Mutating an antibody Fv against a Lachnospiraceae core-binding domain

The target is a core-binding (CB) domain-containing protein from Lachnospiraceae.

Target sequence: MNEHLSAFVGYLTDKEKSKSTIESYTRYVKKFLKYVDGNEITKELVMQYRELLERKGSAYSTINLILISINCYFLILEFDLKITD

Starting Fv, numbered sequentially along each chain: VH: DVQLQESGPSLVKPSQTLSLTCSVTGDSVASKRWSWIRKFPGNRLEYMGYVSYNGVTLYNPSLKSRISITRDTSKNQYYLDLNSVTTEDTATYYCANGNFDYWGQGTLVTVSA VL: DIVLTQSPATLSVTPGNSVSLSCRASQSIDDDLHWYQQKSHESPRLLIKYDPVRMSGIPSRFRGRGRGTRFRLSINSVETEDFGMYFCQQDEEYPPTFGGGTKLEIK

The two are predicted to dock like this:
Amino acid sequence: MNEHLSAFVGYLTDKEKSKSTIESYTRYVKKFLKYVDGNEITKELVMQYRELLERKGSAYSTINLILISINCYFLILEFDLKITD
Amino acid sequence: DVQLQESGPSLVKPSQTLSLTCSVTGDSVASKRWSWIRKFPGNRLEYMGYVSYNGVTLYNPSLKSRISITRDTSKNQYYLDLNSVTTEDTATYYCANGNFDYWGQGTLVTVSA
Amino acid sequence: DIVLTQSPATLSVTPGNSVSLSCRASQSIDDDLHWYQQKSHESPRLLIKYDPVRMSGIPSRFRGRGRGTRFRLSINSVETEDFGMYFCQQDEEYPPTFGGGTKLEIK
């Protein structure tokens, strides 16, 4: 697990999320990070990922949780960068 | 639409460096991940590696000591250098975008004395 | 590395008939399995990304199915333009790897 994923898990643990929630959110972020690996992350890329999930037949509630997880991960990444600055 | 075109020599001698250029139009090398893939005689495909939107590289471990992928964002090109080639490096080399939905036409490189 | 085993190596079919091509992974790759077509002297063409999602412009006669370690590409009512090589590819674990291919040829 990379340093940013470890920080993400720590954040969710500190927010007292259940074990199953932490596992699901971490899996969602890992899948997204693999999808975008090496690319600049833009609103267009996130919308393309959302479209992929829709075409795979994911439920709308699942898609929303995935997007929430992704947004949370990026907030933590930005926070880590500010701390080390 | 995105187009990729490989260029470089079609014949390289053993022990030399194989050097190829991929010219990209319709998208920015600086904004996306860009890959090299090769196809050996006998239809075996091998992923070689990528250069990321910010210049970071990731290589197939089987090639790590011999491969270098670089880019020139001002020319919108990225490059493959494969050092110390042998006849086993004879293959058709493709450049492709990170999603593999756009590929170059491929260029056959033969390694022969 | 994850090994993908494709079978059969060659599949002969009369146009109008349907076929199914197999791809087996050495370990679970969830749904990170992709299918390509490659005709002679052409680049690979991505047909299906993250099984079963068809790429834009790919005819509906191409259908992917599977999860985990066993995947199939079905081609319903094969047309003459469908003959060529078919490859599966995984992207669950780095490096991406390809299967050895199935040649679809006219019977």
């Amino acid at each position: 697990m990379n340093e940013h994923l470890s920080a993400f898990v720590g954040y969710l643990t500190d927010k007292e999320k259940s074990k199953s929630t932490i596992e699901s959110y971490t899996r969602y972020v890992k899948k997204f990070l693999k999808y975008v690996d090496g690319n600049e992350i833009t609103k267009e890329l996130v919308m393309q990922y959302r479209e992929l999930l829709e075409r795979k037949g994911s439920a709308y509630s699942t898609i929303n949780l995935i997007l929430i997880s992704i947004n949370c991960y990026f907030l933590i990444l930005e926070f880590d960068l500010k701390i080390t600055d | 639409d995105v187009q990729l075109q490989e260029s470089g020599p079609s014949l390289v001698k053993p022990s030399q460096t194989l050097s190829l250029t991929c010219s990209v139009t319709g998208d920015s090398v600086a904004s996306k991940r860009w890959s090299w893939i090769r196809k050996f005689p006998g239809n075996r495909l091998e992923y070689m590696g990528y250069v990321s939107y910010n210049g970071v590289t990731l290589y197939n471990p089987s090639l790590k000591s011999r491969i270098s992928i670089t880019r020139d964002t001002s020319k919108n090109q990225y490059y493959l250098d494969l050092n110390s080639v042998t006849t086993e490096d004879t293959a058709t080399y493709y450049c492709a975008n990170g999603n593999f939905d756009y590929w170059g036409q491929g260029t056959l490189v033969t390694v022969s004395a | 590395d994850i090994v993908l085993t494709q079978s059969p190596a060659t599949l002969s079919v009369t146009p109008g008939n349907s076929v199914s091509l197999s791809c087996r992974a050495s370990q679970s790759i969830d749904d990170d399995l992709h299918w390509y077509q490659q005709k002679s002297h052409e680049s690979p063409r991505l047909l299906i990304k993250y099984d079963p999602v068809r790429m834009s412009g790919i005819p509906s006669r191409f259908r992917g199915r599977g999860r985990g370690t066993r995947f199939r590409l079905s081609i319903n009512s094969v047309e003459t333009e469908d003959f060529g090589m078919y490859f599966c590819q995984q992207d669950e674990e780095y490096p991406p790897t390809f299967g050895g291919g199935t040649k679809l040829e006219i019977k």

Nothing here was measured, and every structure and outcome is a computed prediction.

The model says heavy N99F strengthens the interface. In CDR-H3, N99 makes no steady contact, whereas phenylalanine packs against target Y35 and L45. The ring probably helps by covering hydrophobic surface that the short, polar asparagine leaves unused. This design becomes the parent sequence.

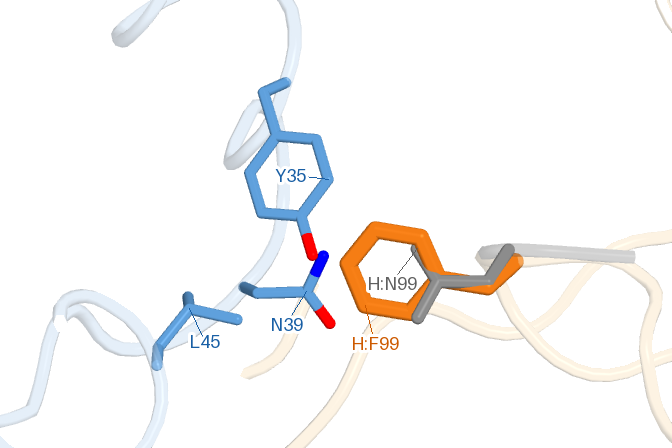
Heavy N99F beside target Y35, N39 and L45, with the old side chain gray, the new one orange and target residues blue. The close-ups each come from a single predicted structure, whose polar contacts are dashed; the text goes by what most predictions agree on, which may be fewer bonds.

The binder with light Y94K should bind about as avidly as the parent sequence. The CDR-L3 tyrosine has no lasting contact, while lysine forms a salt bridge with target D37, and heavy F99 now also touches target N39. The cost of stripping water from the charges may cancel the gain. The mutation is not kept.

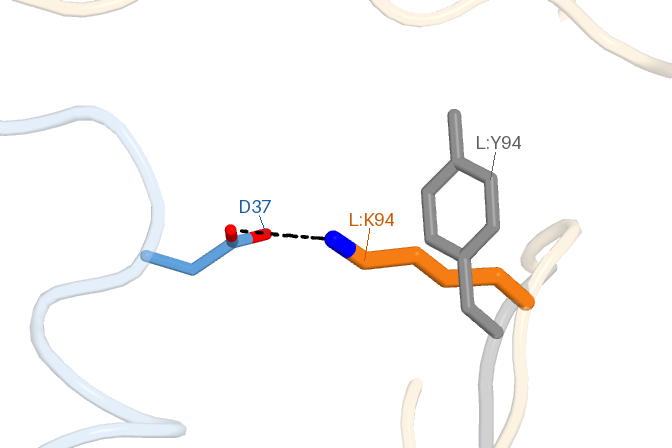
Light Y94K with target D37.

With light R54L, predicted affinity stays about level. This CDR-L2 position hydrogen-bonds to target R55 through its backbone, which leucine does just as arginine did, so the side chain seems to matter little. The parent sequence stands.

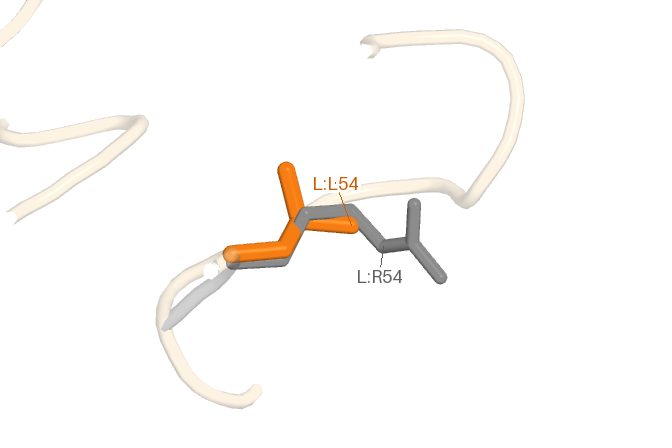
Light R54L, with no target residue near enough to draw.

Carrying light D32N/R54Y, the binder is predicted to bind worse than the parent sequence. Y54 keeps the backbone bond, but neutral N32 in CDR-L1 loses the aspartate's salt bridges to target K31 and K34. Also gone are the bridges from light D31 to target K31 and from heavy R33 to target D37, now just a packing contact, along with light Y50's contact with target Y35. The missing charge is the likelier cause, though neither mutation is tested alone. Both are dropped.

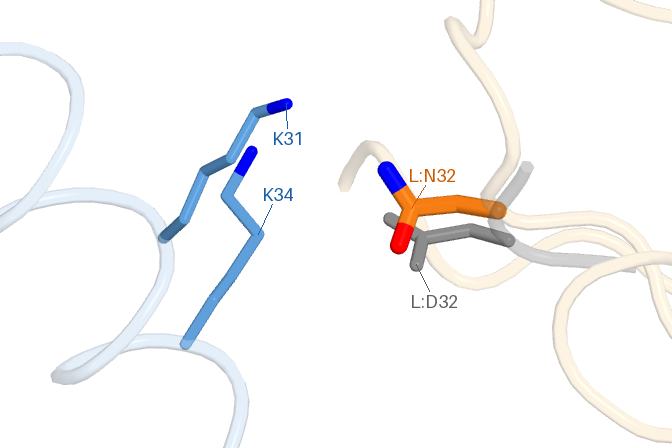
Light D32N with target K31 and K34.

According to the model, light V53F/R54I greatly weakens the interface. In the parent sequence, V53 of CDR-L2 nestles against target L52, R55 and K56, and R54 supplies its backbone bond. The variant cannot be placed reliably on the target. Phenylalanine may be too bulky for the valine's spot, but isoleucine could share the blame. Neither is kept.

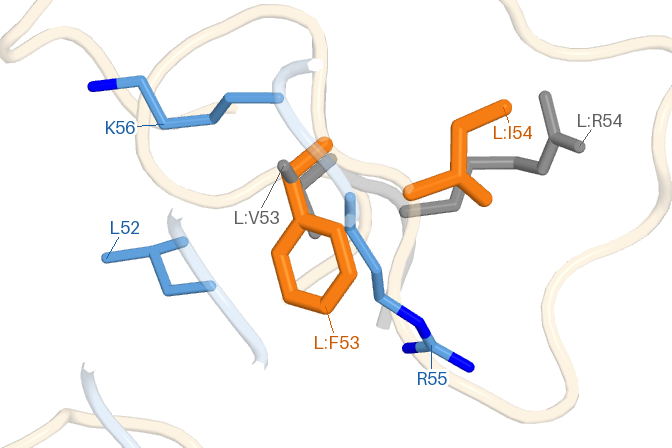
Light V53F/R54I with target L52, R55 and K56.

The binder with heavy Y53N is expected to bind far less avidly than the parent sequence. This CDR-H2 tyrosine lies along the target loop at G38, N39 and E40, with a backbone-to-backbone hydrogen bond to G38. Asparagine yields no dependable model of the complex, which suggests that the ring's broad surface helps seat the loop. Tyrosine stays.

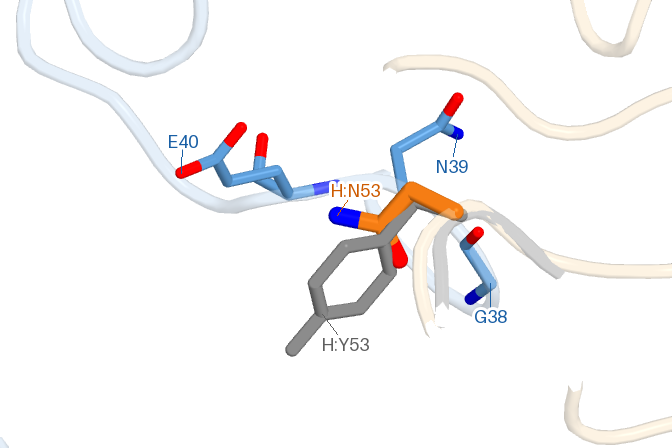
Heavy Y53N, laid onto the earlier design's pose, with target G38, N39 and E40.

For heavy R33G, predicted affinity falls sharply. R33 in CDR-H1 forms a salt bridge with target D37, hydrogen-bonds to that residue's backbone, rests against G38 and bonds through its own backbone to N39. With glycine, no binding arrangement emerges clearly. Removing the side chain and loosening the backbone plausibly undoes this anchor, and the mutation is discarded.

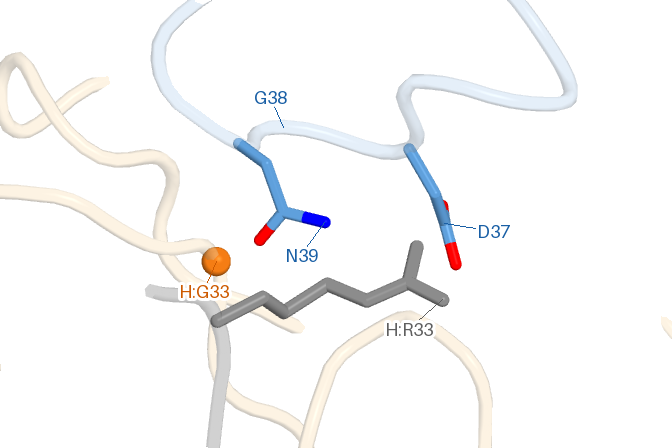
Heavy R33G with target D37, G38 and N39.

Carrying heavy S31R, the binder is predicted to bind better than the parent sequence. Both serine and arginine at this CDR-H1 position only graze target E40, so the contacts do not explain the gain. A positive charge near the glutamate may offer some longer-range attraction. S31R joins N99F in the parent sequence.

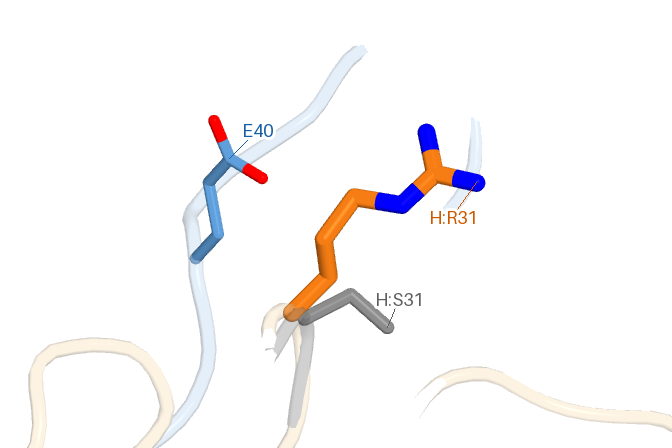
Heavy S31R with target E40.

The model says light D91E leaves the interface about as strong as before. Aspartate in CDR-L3 only brushes target K34, and the longer glutamate does no more. With the same charge and no new contact, there seems little to gain, and D91 remains.

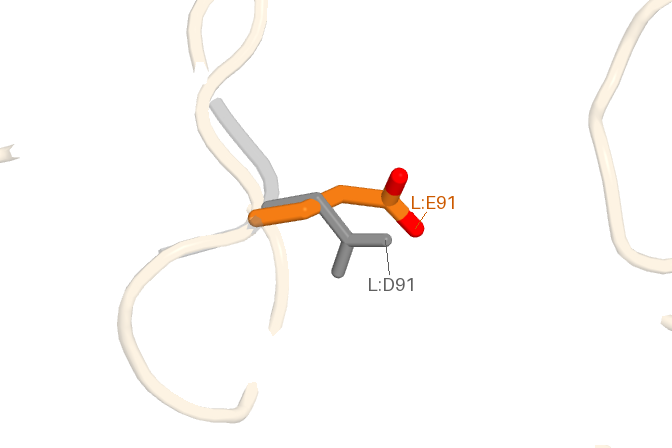
Light D91E, with no target residue near enough to draw.

The binder with light Y50K should bind much less avidly than the parent sequence. The CDR-L2 tyrosine packs against target Y35, L52 and K56. Lysine retains only L52 and brings its positive charge close to target K31. Lost packing and repulsion probably both count, and a new packing contact between heavy R33 and target D37 does not compensate. The mutation is dropped.

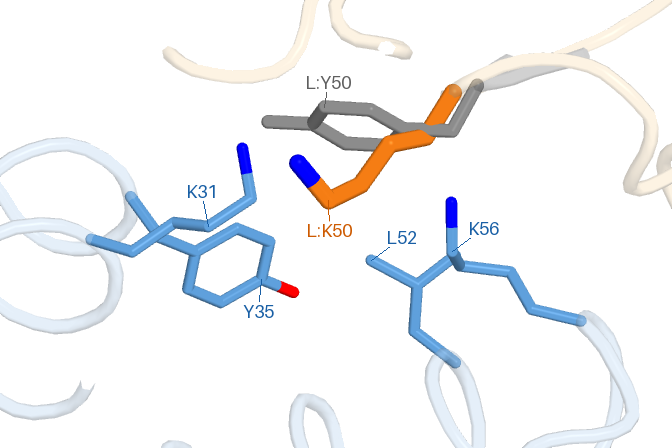
Light Y50K with target K31, Y35, L52 and K56.

With heavy R33G, now on the parent sequence containing S31R, predicted affinity is greatly diminished. The arginine's hold on target D37, G38 and N39 again gives way to an uncertain placement. The extra arginine at heavy 31 apparently cannot substitute, so R33 stays.

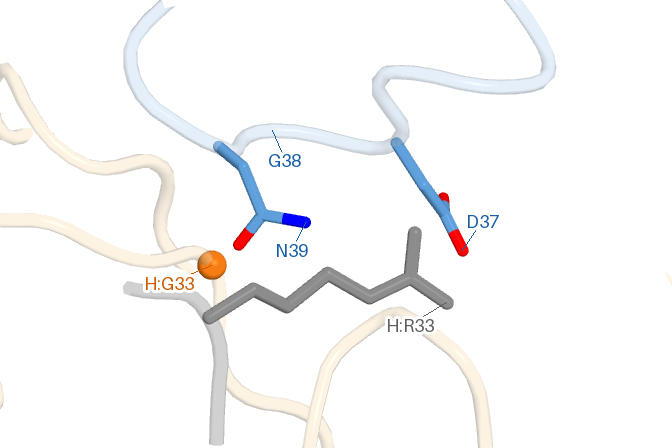
Heavy R33G in the S31R background, with target D37, G38 and N39.

Carrying heavy Y53S, the binder is predicted to bind worse than the parent sequence. Serine keeps the backbone bond to target G38, still touches N39 and E40, and adds hydrogen bonds to the backbones of G38 and E40. Elsewhere, heavy R33 gains packing on target D37, while heavy Y50 loses it on G38. The added polar bonds seem a poor exchange for an aromatic ring, and the parent sequence is unchanged.

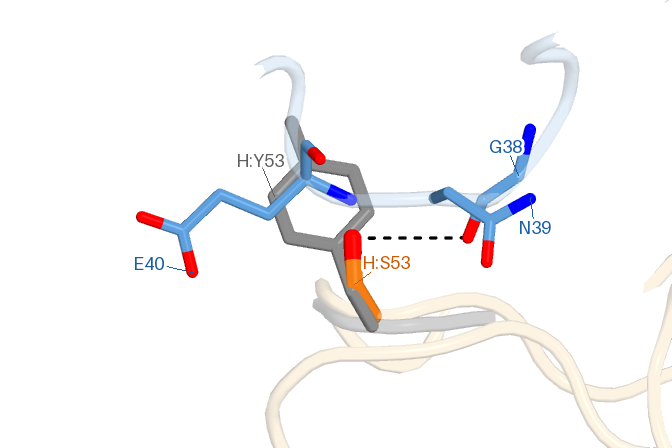
Heavy Y53S with target G38, N39 and E40.

In the model, heavy Y53K severely weakens the interface. Lysine might in principle pair with target E40, but the tyrosine's contacts with G38 to E40 are replaced by no trustworthy arrangement at all. Together with asparagine and serine, this suggests that shape matters more here than polarity or charge. Tyrosine is retained.

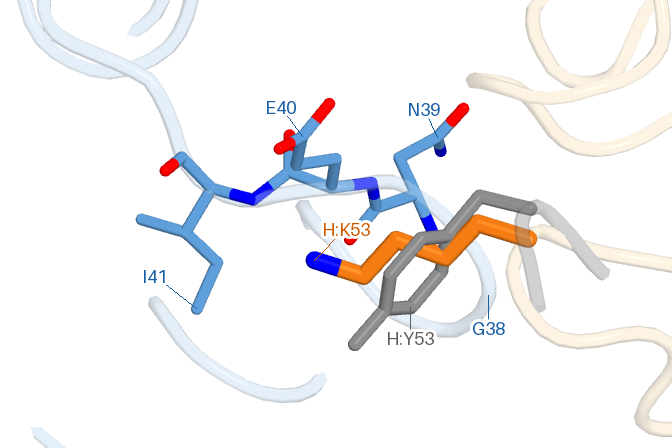
Heavy Y53K, laid onto the earlier design's pose, with target G38, N39, E40 and I41.

The binder with light E92D should bind about as avidly as the parent sequence. Either acid at this CDR-L3 position forms a salt bridge with target K34, whose flexible side chain can presumably accommodate the shorter partner. E92 stays.

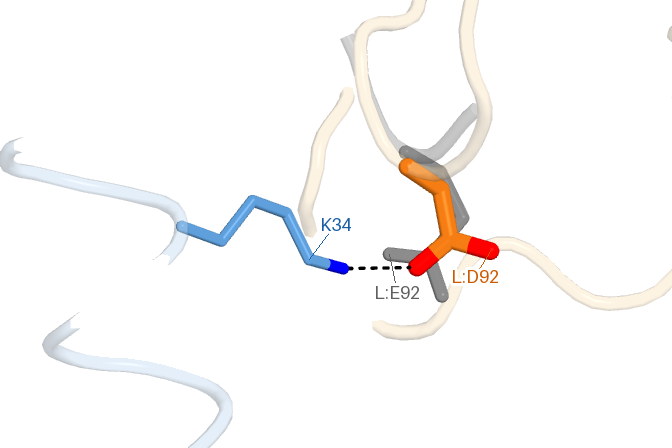
Light E92D with target K34.

For light D51A/P96L, predicted affinity improves over the parent sequence. Neither position, in CDR-L2 and CDR-L3 respectively, contacts the target steadily before or after, and heavy R33 even loses its salt bridge to target D37. The contacts leave the gain unexplained. An effect on loop shape is possible, but neither mutation can be credited alone. Both enter the parent sequence.

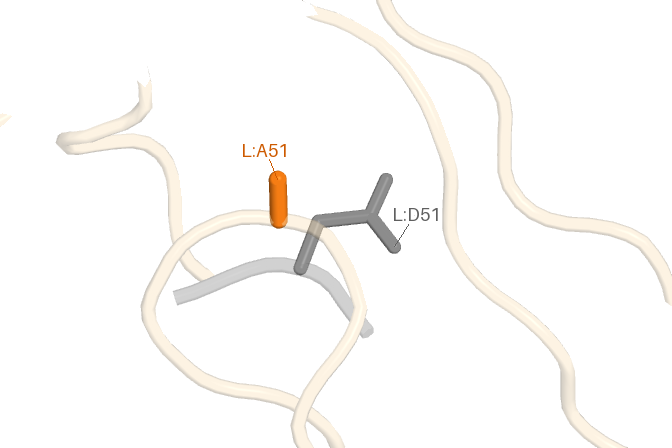
Light D51A, with no target residue near enough to draw.

Carrying light Y50Q/V53F, the binder is predicted to bind far worse than the parent sequence. The original pair covers target Y35, L52, R55 and K56, and the variant finds no convincing position on the target. Losing the ring at light 50 and crowding light 53 would both fit earlier results, but their effects cannot be separated. Neither is kept.

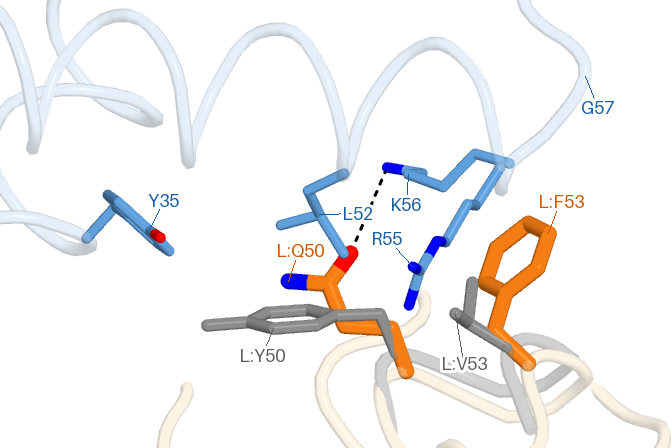
Light Y50Q/V53F with target Y35, L52, R55, K56 and G57.

The best design overall carries heavy S31R/N99F and light D51A/P96L. It is predicted to bind far better than the starting Fv, with moderate confidence in the modelled interface, where heavy R31 now shares a backbone-to-backbone hydrogen bond with target E40.

Final sequence: VH: DVQLQESGPSLVKPSQTLSLTCSVTGDSVARKRWSWIRKFPGNRLEYMGYVSYNGVTLYNPSLKSRISITRDTSKNQYYLDLNSVTTEDTATYYCANGFFDYWGQGTLVTVSA VL: DIVLTQSPATLSVTPGNSVSLSCRASQSIDDDLHWYQQKSHESPRLLIKYAPVRMSGIPSRFRGRGRGTRFRLSINSVETEDFGMYFCQQDEEYPLTFGGGTKLEIK

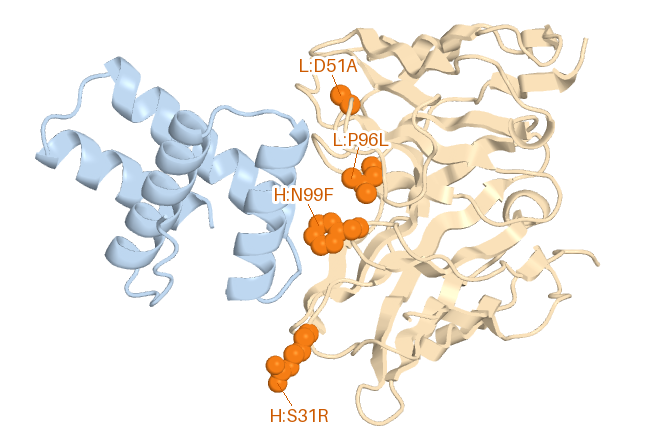
The final complex, with the target pale blue, the binder pale orange and the side chains that differ from the start as orange spheres.

The predictions favor a binder that engages three parts of this target. Along the D37 to E40 loop, they favor arginine at heavy 33 and 31 and tyrosine at heavy 53, supported by heavy Y50 and S52, which were never varied. On the helical surface of target Y35, L45, L52, R55 and K56, they favor aromatic rings at heavy 99 and light 50 and a compact valine at light 53. Facing target K31, K34 and K56, they favor keeping the acids at light 30 to 32, and either acid at light 92. Light 54 contributes through its backbone and tolerates leucine, while light A51 and L96 are favored as a pair for unclear reasons.

The changes to avoid are glycine at heavy 33, polar or charged replacements for the tyrosines at heavy 53 and light 50, and probably extra bulk at light 53 or loss of charge at light 32. An added salt bridge or hydrogen bond does not by itself ensure better predicted binding.